User: How can an antibody grip a mostly helical surface where greasy side chains lie among charged and polar ones? The target is a RelE/ParE family toxin from Gammaproteobacteria.

Target sequence: MFENVRIRPEAELDLQDAYSYFEQCRIGLGADFMECVQIALAKISSDYQHYPLVYKSIRRILVRRFPYAVFFKKVNDIIIVFAVLHCARKTMTWRART

Starting antibody Fv: VH: EVQLVESGGGLVQPKGSLKLSCAASGFTFDVYNMNWVRQAPGKGLEWVARINHQLLSYVTYYADSVKDRFTISRDDSQSMLYLQMNNLKTEDTAMYYCVRGSFDYWGQGTSVTVSS VL: DIQMTQSPASLSASVGETVTITCRASGNIRNFLAWFQQKQGKSPQLLVYNANKLFDGVPSRFSGSGSGTQYSLKINSLQPEDFGSYYCQHNFGNIWTFGGGTKLEIK

Modelled complex:
Amino acid sequence: MFENVRIRPEAELDLQDAYSYFEQCRIGLGADFMECVQIALAKISSDYQHYPLVYKSIRRILVRRFPYAVFFKKVNDIIIVFAVLHCARKTMTWRART
Amino acid sequence: EVQLVESGGGLVQPKGSLKLSCAASGFTFDVYNMNWVRQAPGKGLEWVARINHQLLSYVTYYADSVKDRFTISRDDSQSMLYLQMNNLKTEDTAMYYCVRGSFDYWGQGTSVTVSS
Amino acid sequence: DIQMTQSPASLSASVGETVTITCRASGNIRNFLAWFQQKQGKSPQLLVYNANKLFDGVPSRFSGSGSGTQYSLKINSLQPEDFGSYYCQHNFGNIWTFGGGTKLEIK
Repeated sequence: MFENVRIRPEAELDLQDAYSYFEQCRIGLGADFMECVQIALAKISSDYQHYPLVYKSIRRILVRRFPYAVFFKKVNDIIIVFAVLHCARKTMTWRART
Repeated sequence: EVQLVESGGGLVQPKGSLKLSCAASGFTFDVYNMNWVRQAPGKGLEWVARINHQLLSYVTYYADSVKDRFTISRDDSQSMLYLQMNNLKTEDTAMYYCVRGSFDYWGQGTSVTVSS
Repeated sequence: DIQMTQSPASLSASVGETVTITCRASGNIRNFLAWFQQKQGKSPQLLVYNANKLFDGVPSRFSGSGSGTQYSLKINSLQPEDFGSYYCQHNFGNIWTFGGGTKLEIK
């Protein structure tokens, strides 16, 4: 894990759900998704400010190759990831976790 | 291309300990859950343990037959999977396989014999 | 935990025949069911996952079916290389189990 990134339990469940979904589509696709999430986390770990605010202090980065987004905010020196959701999900799903 | 190579098997006395290793290569190890599966001589397959990858908090799961005696662990920087086996019993005698989380790739196995 | 009952324990058949192996789960596993082949002296190899999806490189004479608690592996037109042991496995939930296995022998 990147030292300045913390994933909340709700976002861990999002990742587990997405992983299971993609593995049901095809073996290995869940691992591909997780690799793309890791790349997204590396980007926000090194340069979170490049990613736009989408609501109050909340920022969003898109996951490459997959229709998912990582929702996060910076609190002091730590980046908190609180949702990893399909881009078509309702805004209230991740706002309710703030 | 994908390779899983187990090592550390051998002969050990009951109540003894042994640590198995699995060297992984040819894939992005740190985004895969990993498993140990065993097969006693002339018997069927038994799932032993799983460890989730880092983004799933490295959560571990064990079969009842090995719970509290075996510990699965991983070192993602070295692409290594481990199985620490304590308080070994003759029933633990088996070929131990390192298995990638989708069960799509299996190692060749390492043999463990628990005998007086 | 969910237990897998695999049958038959052994099966004799000739090249060219069609055989079916079955697994029954003690609870609904929602198609989280895989089939493996193990040739003598070798590691198991994945054949079918999610009950009915053929793994890459597996011949189309293999097929999986079923739902709920009842699942089957069918092998059409057996070839000499198909003889060996077969296992089902569920991966529903957190604790996973294999069936007892089926040894497929040449008649």

Advisor: It has to cover hydrophobic residues such as the target's I27, M34 and V37 while accommodating the charges of E12, E23, R26 and E35. HC and LC mark the antibody's heavy and light chains, each numbered sequentially. All structures and effects on binding here are computed, not measured. Each design is compared with the parent sequence, the best one so far.

User: What does HC D30N + HC N33H + LC F32R do?

Advisor: Predicted affinity is higher, and this becomes the parent sequence. In CDR-H1, HC H33 rests against the target's Y19, which the asparagine only grazed. HC position 30 keeps its hydrogen bond to Q38, and LC position 32 still lies against Q24. Better coverage of Y19 may help, but no substitution can be credited individually.

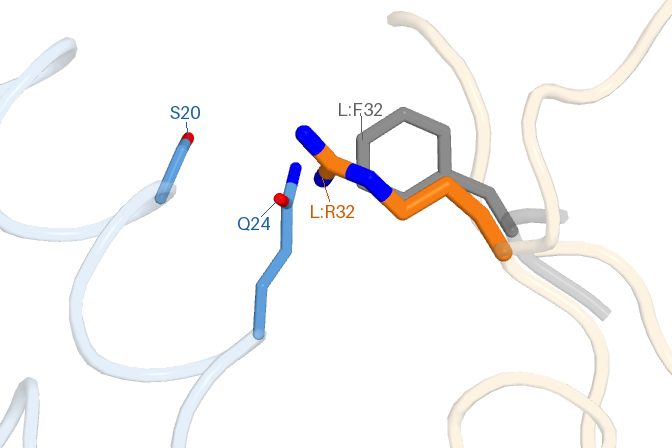
LC F32R near the target's S20 and Q24, with the old side chain gray, the new one orange and target residues blue. Only one of the repeated predictions is pictured each time, with dashes for its possible hydrogen bonds; the text follows the consensus of the predictions, so the two can differ.

User: What about HC Q54L + HC S102G + HC D104Y?

Advisor: The design underperforms badly in silico, with no reliable binding mode. In the parent, HC Q54 hydrogen-bonds to the backbone of the target's M1, HC S102 hydrogen-bonds to E23, and HC D104 brushes I27. Leucine and glycine cannot make those side-chain bonds, a plausible cost, though the tyrosine could also be responsible.

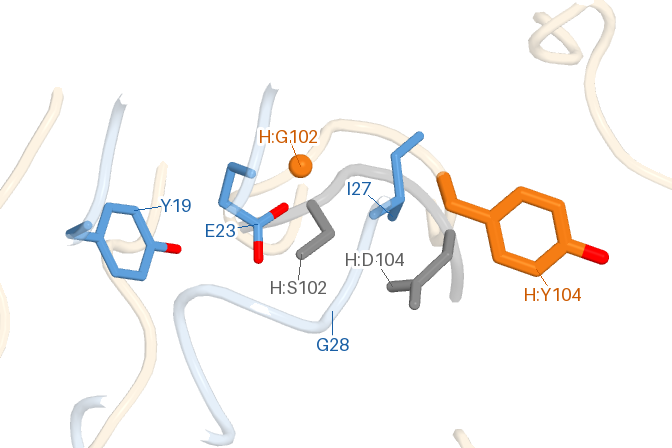
HC S102G + HC D104Y with the target's Y19, E23 and I27.

User: And HC T28K, in CDR-H1?

Advisor: It is predicted to stabilize the complex and is carried forward. Threonine hydrogen-bonded to the target's E35, whereas lysine forms a salt bridge and still lies against it. Charge pairing probably outweighs two hydrogen bonds lost elsewhere, from HC N30 to Q38 and from LC N50 to the E23 backbone.

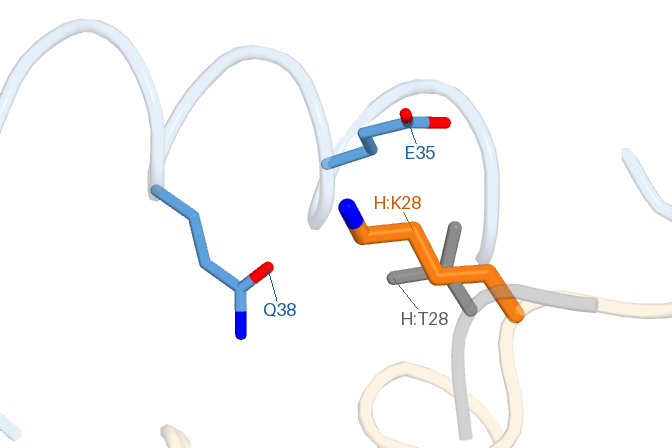
HC T28K with the target's E35 and Q38.

User: How does HC N30S + HC H53W + HC L55D fare?

Advisor: Predicted affinity is far lower, and the antibody sits differently. HC L55 had nestled among the target's M1, M34, V37 and Q38, with HC H53 also on M34. Now HC D55 pairs with R89, HC W53 meets L85 and T93, and HC S30 loses the asparagine's faint touch on Q38. A carboxylate likely suits the original greasy patch poorly, although the three effects cannot be separated.

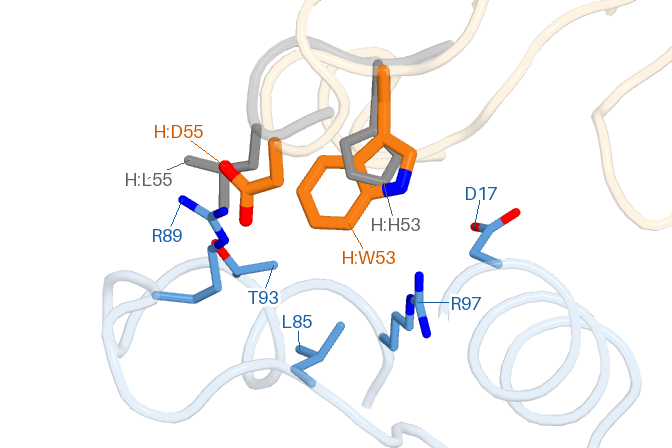
HC L55D + HC H53W near the target's L85, R89 and T93, with the old binder overlaid on the new pose.

User: What happens with LC K53W?

Advisor: This substitution is predicted to destabilize the complex severely, leaving its arrangement uncertain. The CDR-L2 lysine lay against the target's Q24. A rigid indole may fit that polar spot less well than a flexible, charged chain, but one lost contact hardly explains so large an effect.

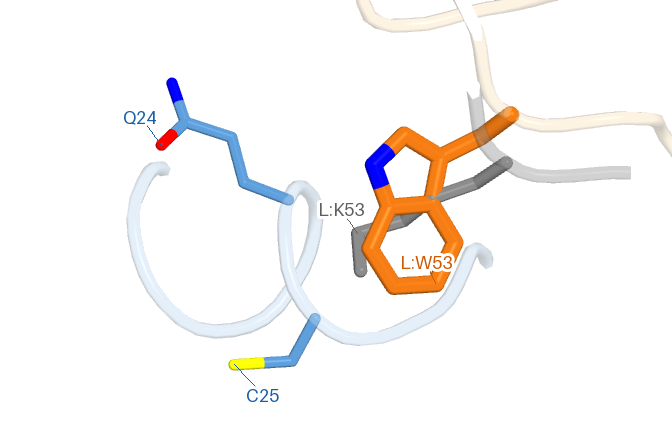
LC K53W beside the target's Q24 and C25.

User: And HC L55F + HC S57N + HC D104Y?

Advisor: It falls far below the parent sequence in silico, and no dependable pose emerges. The substitutions alter the leucine on the target's M34 patch, the serine hydrogen-bonded to E12 and the aspartate against I27. Each adds bulk, so crowding is possible. HC D104Y has now appeared in two much weaker predictions, but never alone.

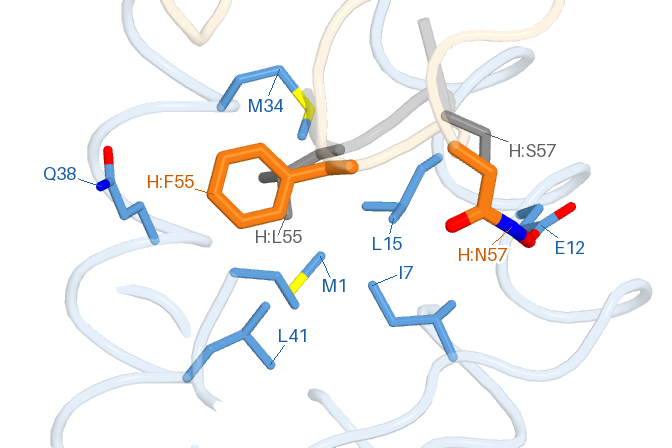
HC L55F + HC S57N with the target's E12, M34 and Q38.

User: What does the framework substitution LC Y49L do?

Advisor: Predicted affinity drops sharply, and the antibody cannot be placed with confidence. The tyrosine lay against R26 and I27 in a target loop. Leucine is hydrophobic too, so the ring's flat face, its reach or its hydroxyl probably matters.

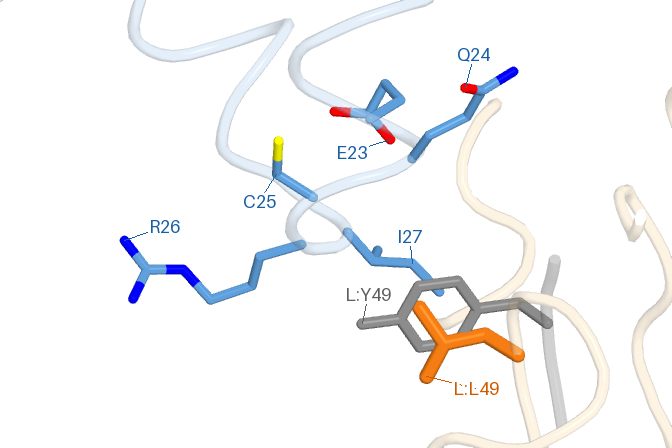
LC Y49L with the target's R26 and I27.

User: How about HC Y58Q?

Advisor: Predicted affinity is essentially unchanged, so the parent sequence stays. Neither residue at this CDR-H2 position makes lasting contact with the target, which may explain the tolerance. HC L56 gains a contact with E12, without evident benefit.

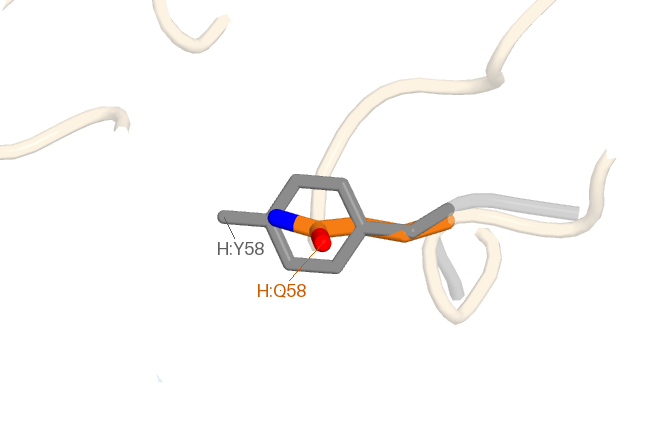
HC Y58Q, with no target residue near enough to draw.

User: And HC L55N?

Advisor: It is predicted to destabilize the complex greatly, with no trustworthy pose. Asparagine is close to leucine in size, but puts a polar amide where the target offers M1, M34 and V37. This single substitution suggests that the patch needs a nonpolar partner.

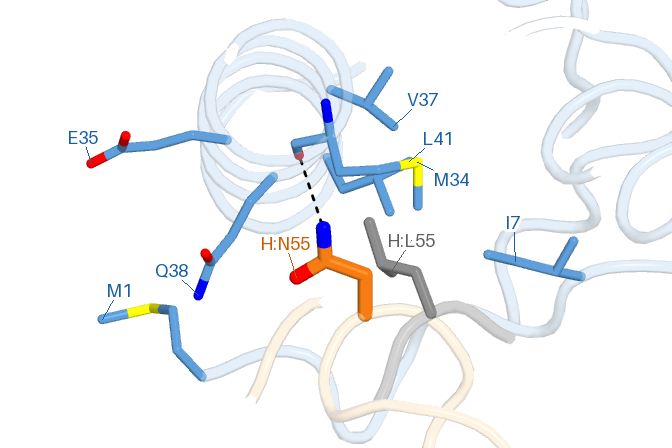
HC L55N with the target's M1, M34, V37 and Q38.

User: What comes of HC L56R + LC Y49F + LC N50G?

Advisor: The design underperforms by a wide margin in silico, and its docking is unresolved. HC L56 covered the target's L15, Q16 and M34, a largely nonpolar spot where arginine may be hard to bury. LC Y49 loses its hydroxyl near R26 and I27, and LC N50 loses the side chain that met Q24. Any of these could contribute.

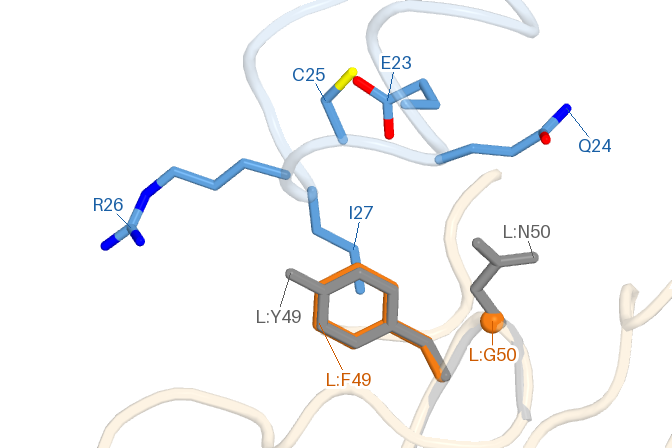
LC Y49F + LC N50G overlaid on the parent's pose, with the target's Q24, R26 and I27.

User: What about LC R30K?

Advisor: It performs on a par with the parent sequence in silico and is not kept. This CDR-L1 swap preserves the positive charge, and neither side chain engages the target consistently.

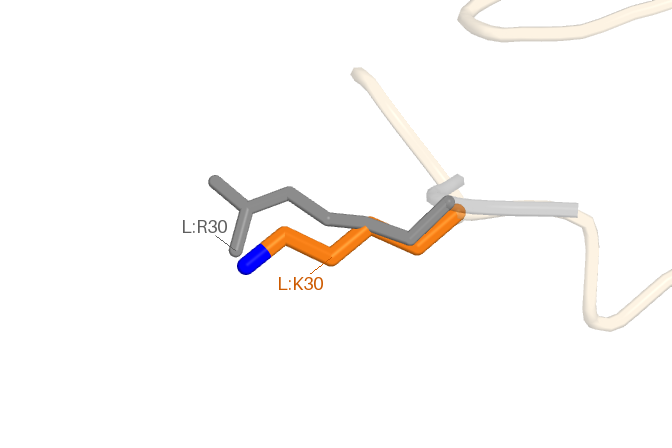
LC R30K, with no target residue within drawing range.

User: And HC N30Y?

Advisor: Predicted affinity stays about level, and asparagine remains. Tyrosine leans on the target's Q38, which asparagine only skimmed, and HC L55 picks up I7. However, HC V31 loses A31 and M34, so gains and losses may cancel.

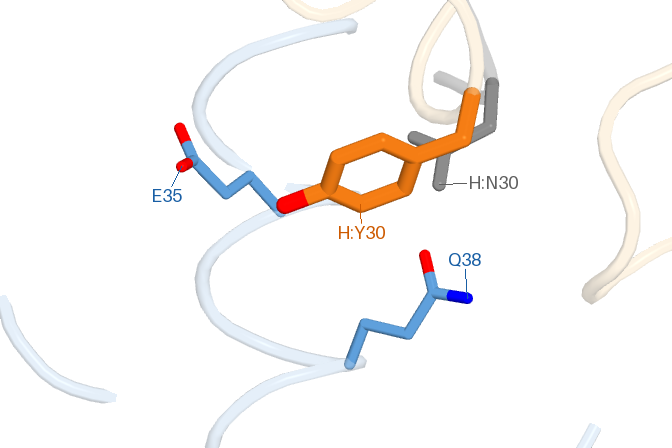
HC N30Y with the target's E35 and Q38.

User: What does LC R32G do?

Advisor: It has little effect on the complex's predicted stability and is not adopted. Arginine lay against the target's Q24 and hydrogen-bonded to it, while glycine makes no stable contact. Those interactions apparently add little, which suggests that the earlier triple substitution's gain did not depend on them.

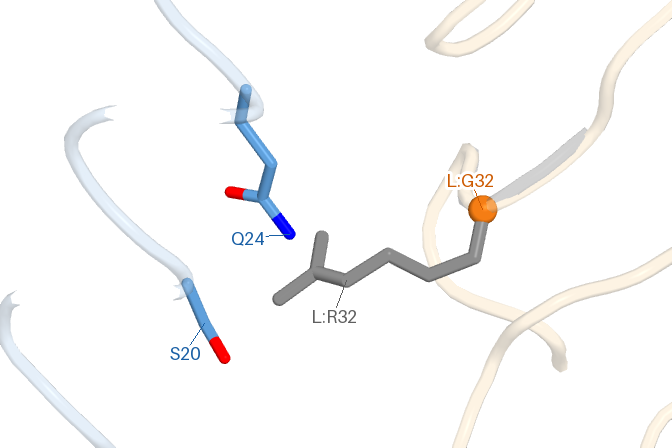
LC R32G with the target's S20 and Q24.

User: How does LC D56Q fare?

Advisor: Predicted affinity is lower, so aspartate stays. It formed a salt bridge from CDR-L2 to the target's R26, and neutral glutamine finds no lasting partner. LC N50 regains its hydrogen bond to the E23 backbone, apparently too little to replace the charge pair.

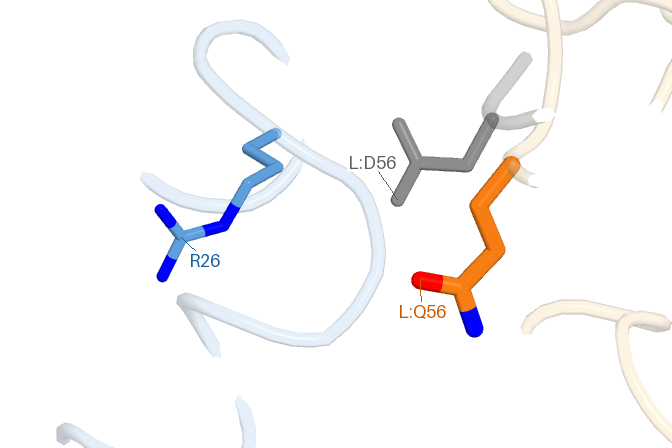
LC D56Q with the target's R26.

User: And HC H53N?

Advisor: It outperforms the parent sequence in silico and replaces it. Histidine rested on the target's M34, which the smaller asparagine scarcely reaches, while HC N30 recovers its hydrogen bond to Q38. Less bulk may let neighboring loops settle better, though the contacts do not establish that.

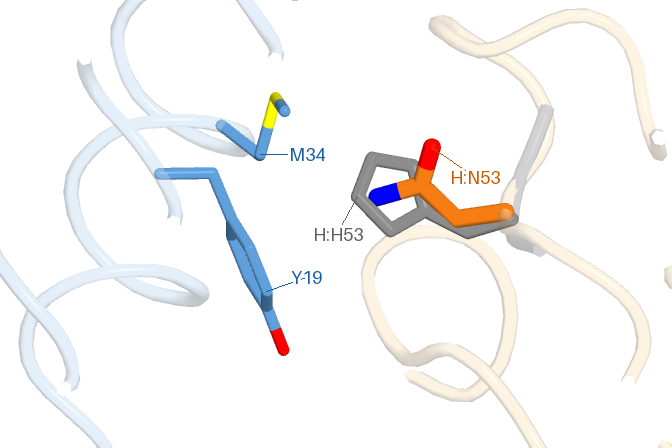
HC H53N with the target's Y19 and M34.

User: Which design is best overall?

Advisor: The one carrying HC T28K + HC D30N + HC N33H + HC H53N + LC F32R. Its predicted affinity is far higher than the starting antibody's, and its interface is modelled with confidence.

Final sequence: VH: EVQLVESGGGLVQPKGSLKLSCAASGFKFNVYHMNWVRQAPGKGLEWVARINNQLLSYVTYYADSVKDRFTISRDDSQSMLYLQMNNLKTEDTAMYYCVRGSFDYWGQGTSVTVSS VL: DIQMTQSPASLSASVGETVTITCRASGNIRNRLAWFQQKQGKSPQLLVYNANKLFDGVPSRFSGSGSGTQYSLKINSLQPEDFGSYYCQHNFGNIWTFGGGTKLEIK

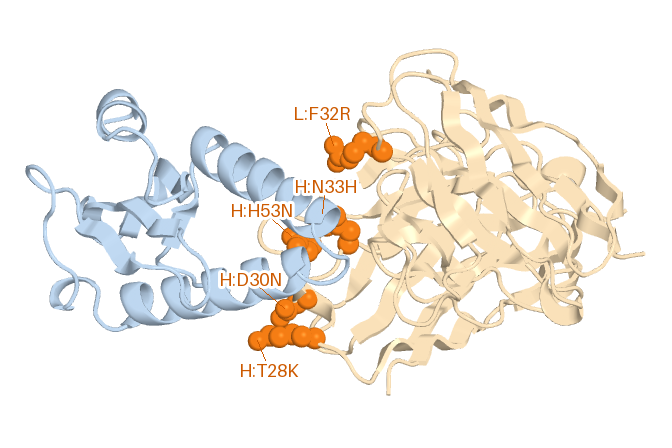
The whole final complex, with the target pale blue, the binder pale orange and side chains that differ from the start as orange spheres.

User: What does this target want from a binder?

Advisor: The predictions favor a hydrophobic center with complementary charges around it. Single substitutions support leucine at HC 55 on the target's M1, M34 and V37, tyrosine at LC 49 against R26 and I27, and lysine over tryptophan at LC 53 beside Q24. They also favor a positive HC 28 facing E35, a negative LC 56 facing R26, and a compact asparagine at HC 53.

Other modelled contacts look worth keeping but are never tested alone: HC L56 on the target's L15 and M34, HC H33 on Y19, and the hydroxyls of HC S57 and HC S102 toward E12 and E23. HC 30, HC 58, LC 30 and LC 32 tolerate the single swaps tried.

The predictions argue against making HC 55 polar, trading the LC 49 ring for leucine, placing a bulky aromatic at LC 53 or neutralizing LC 56.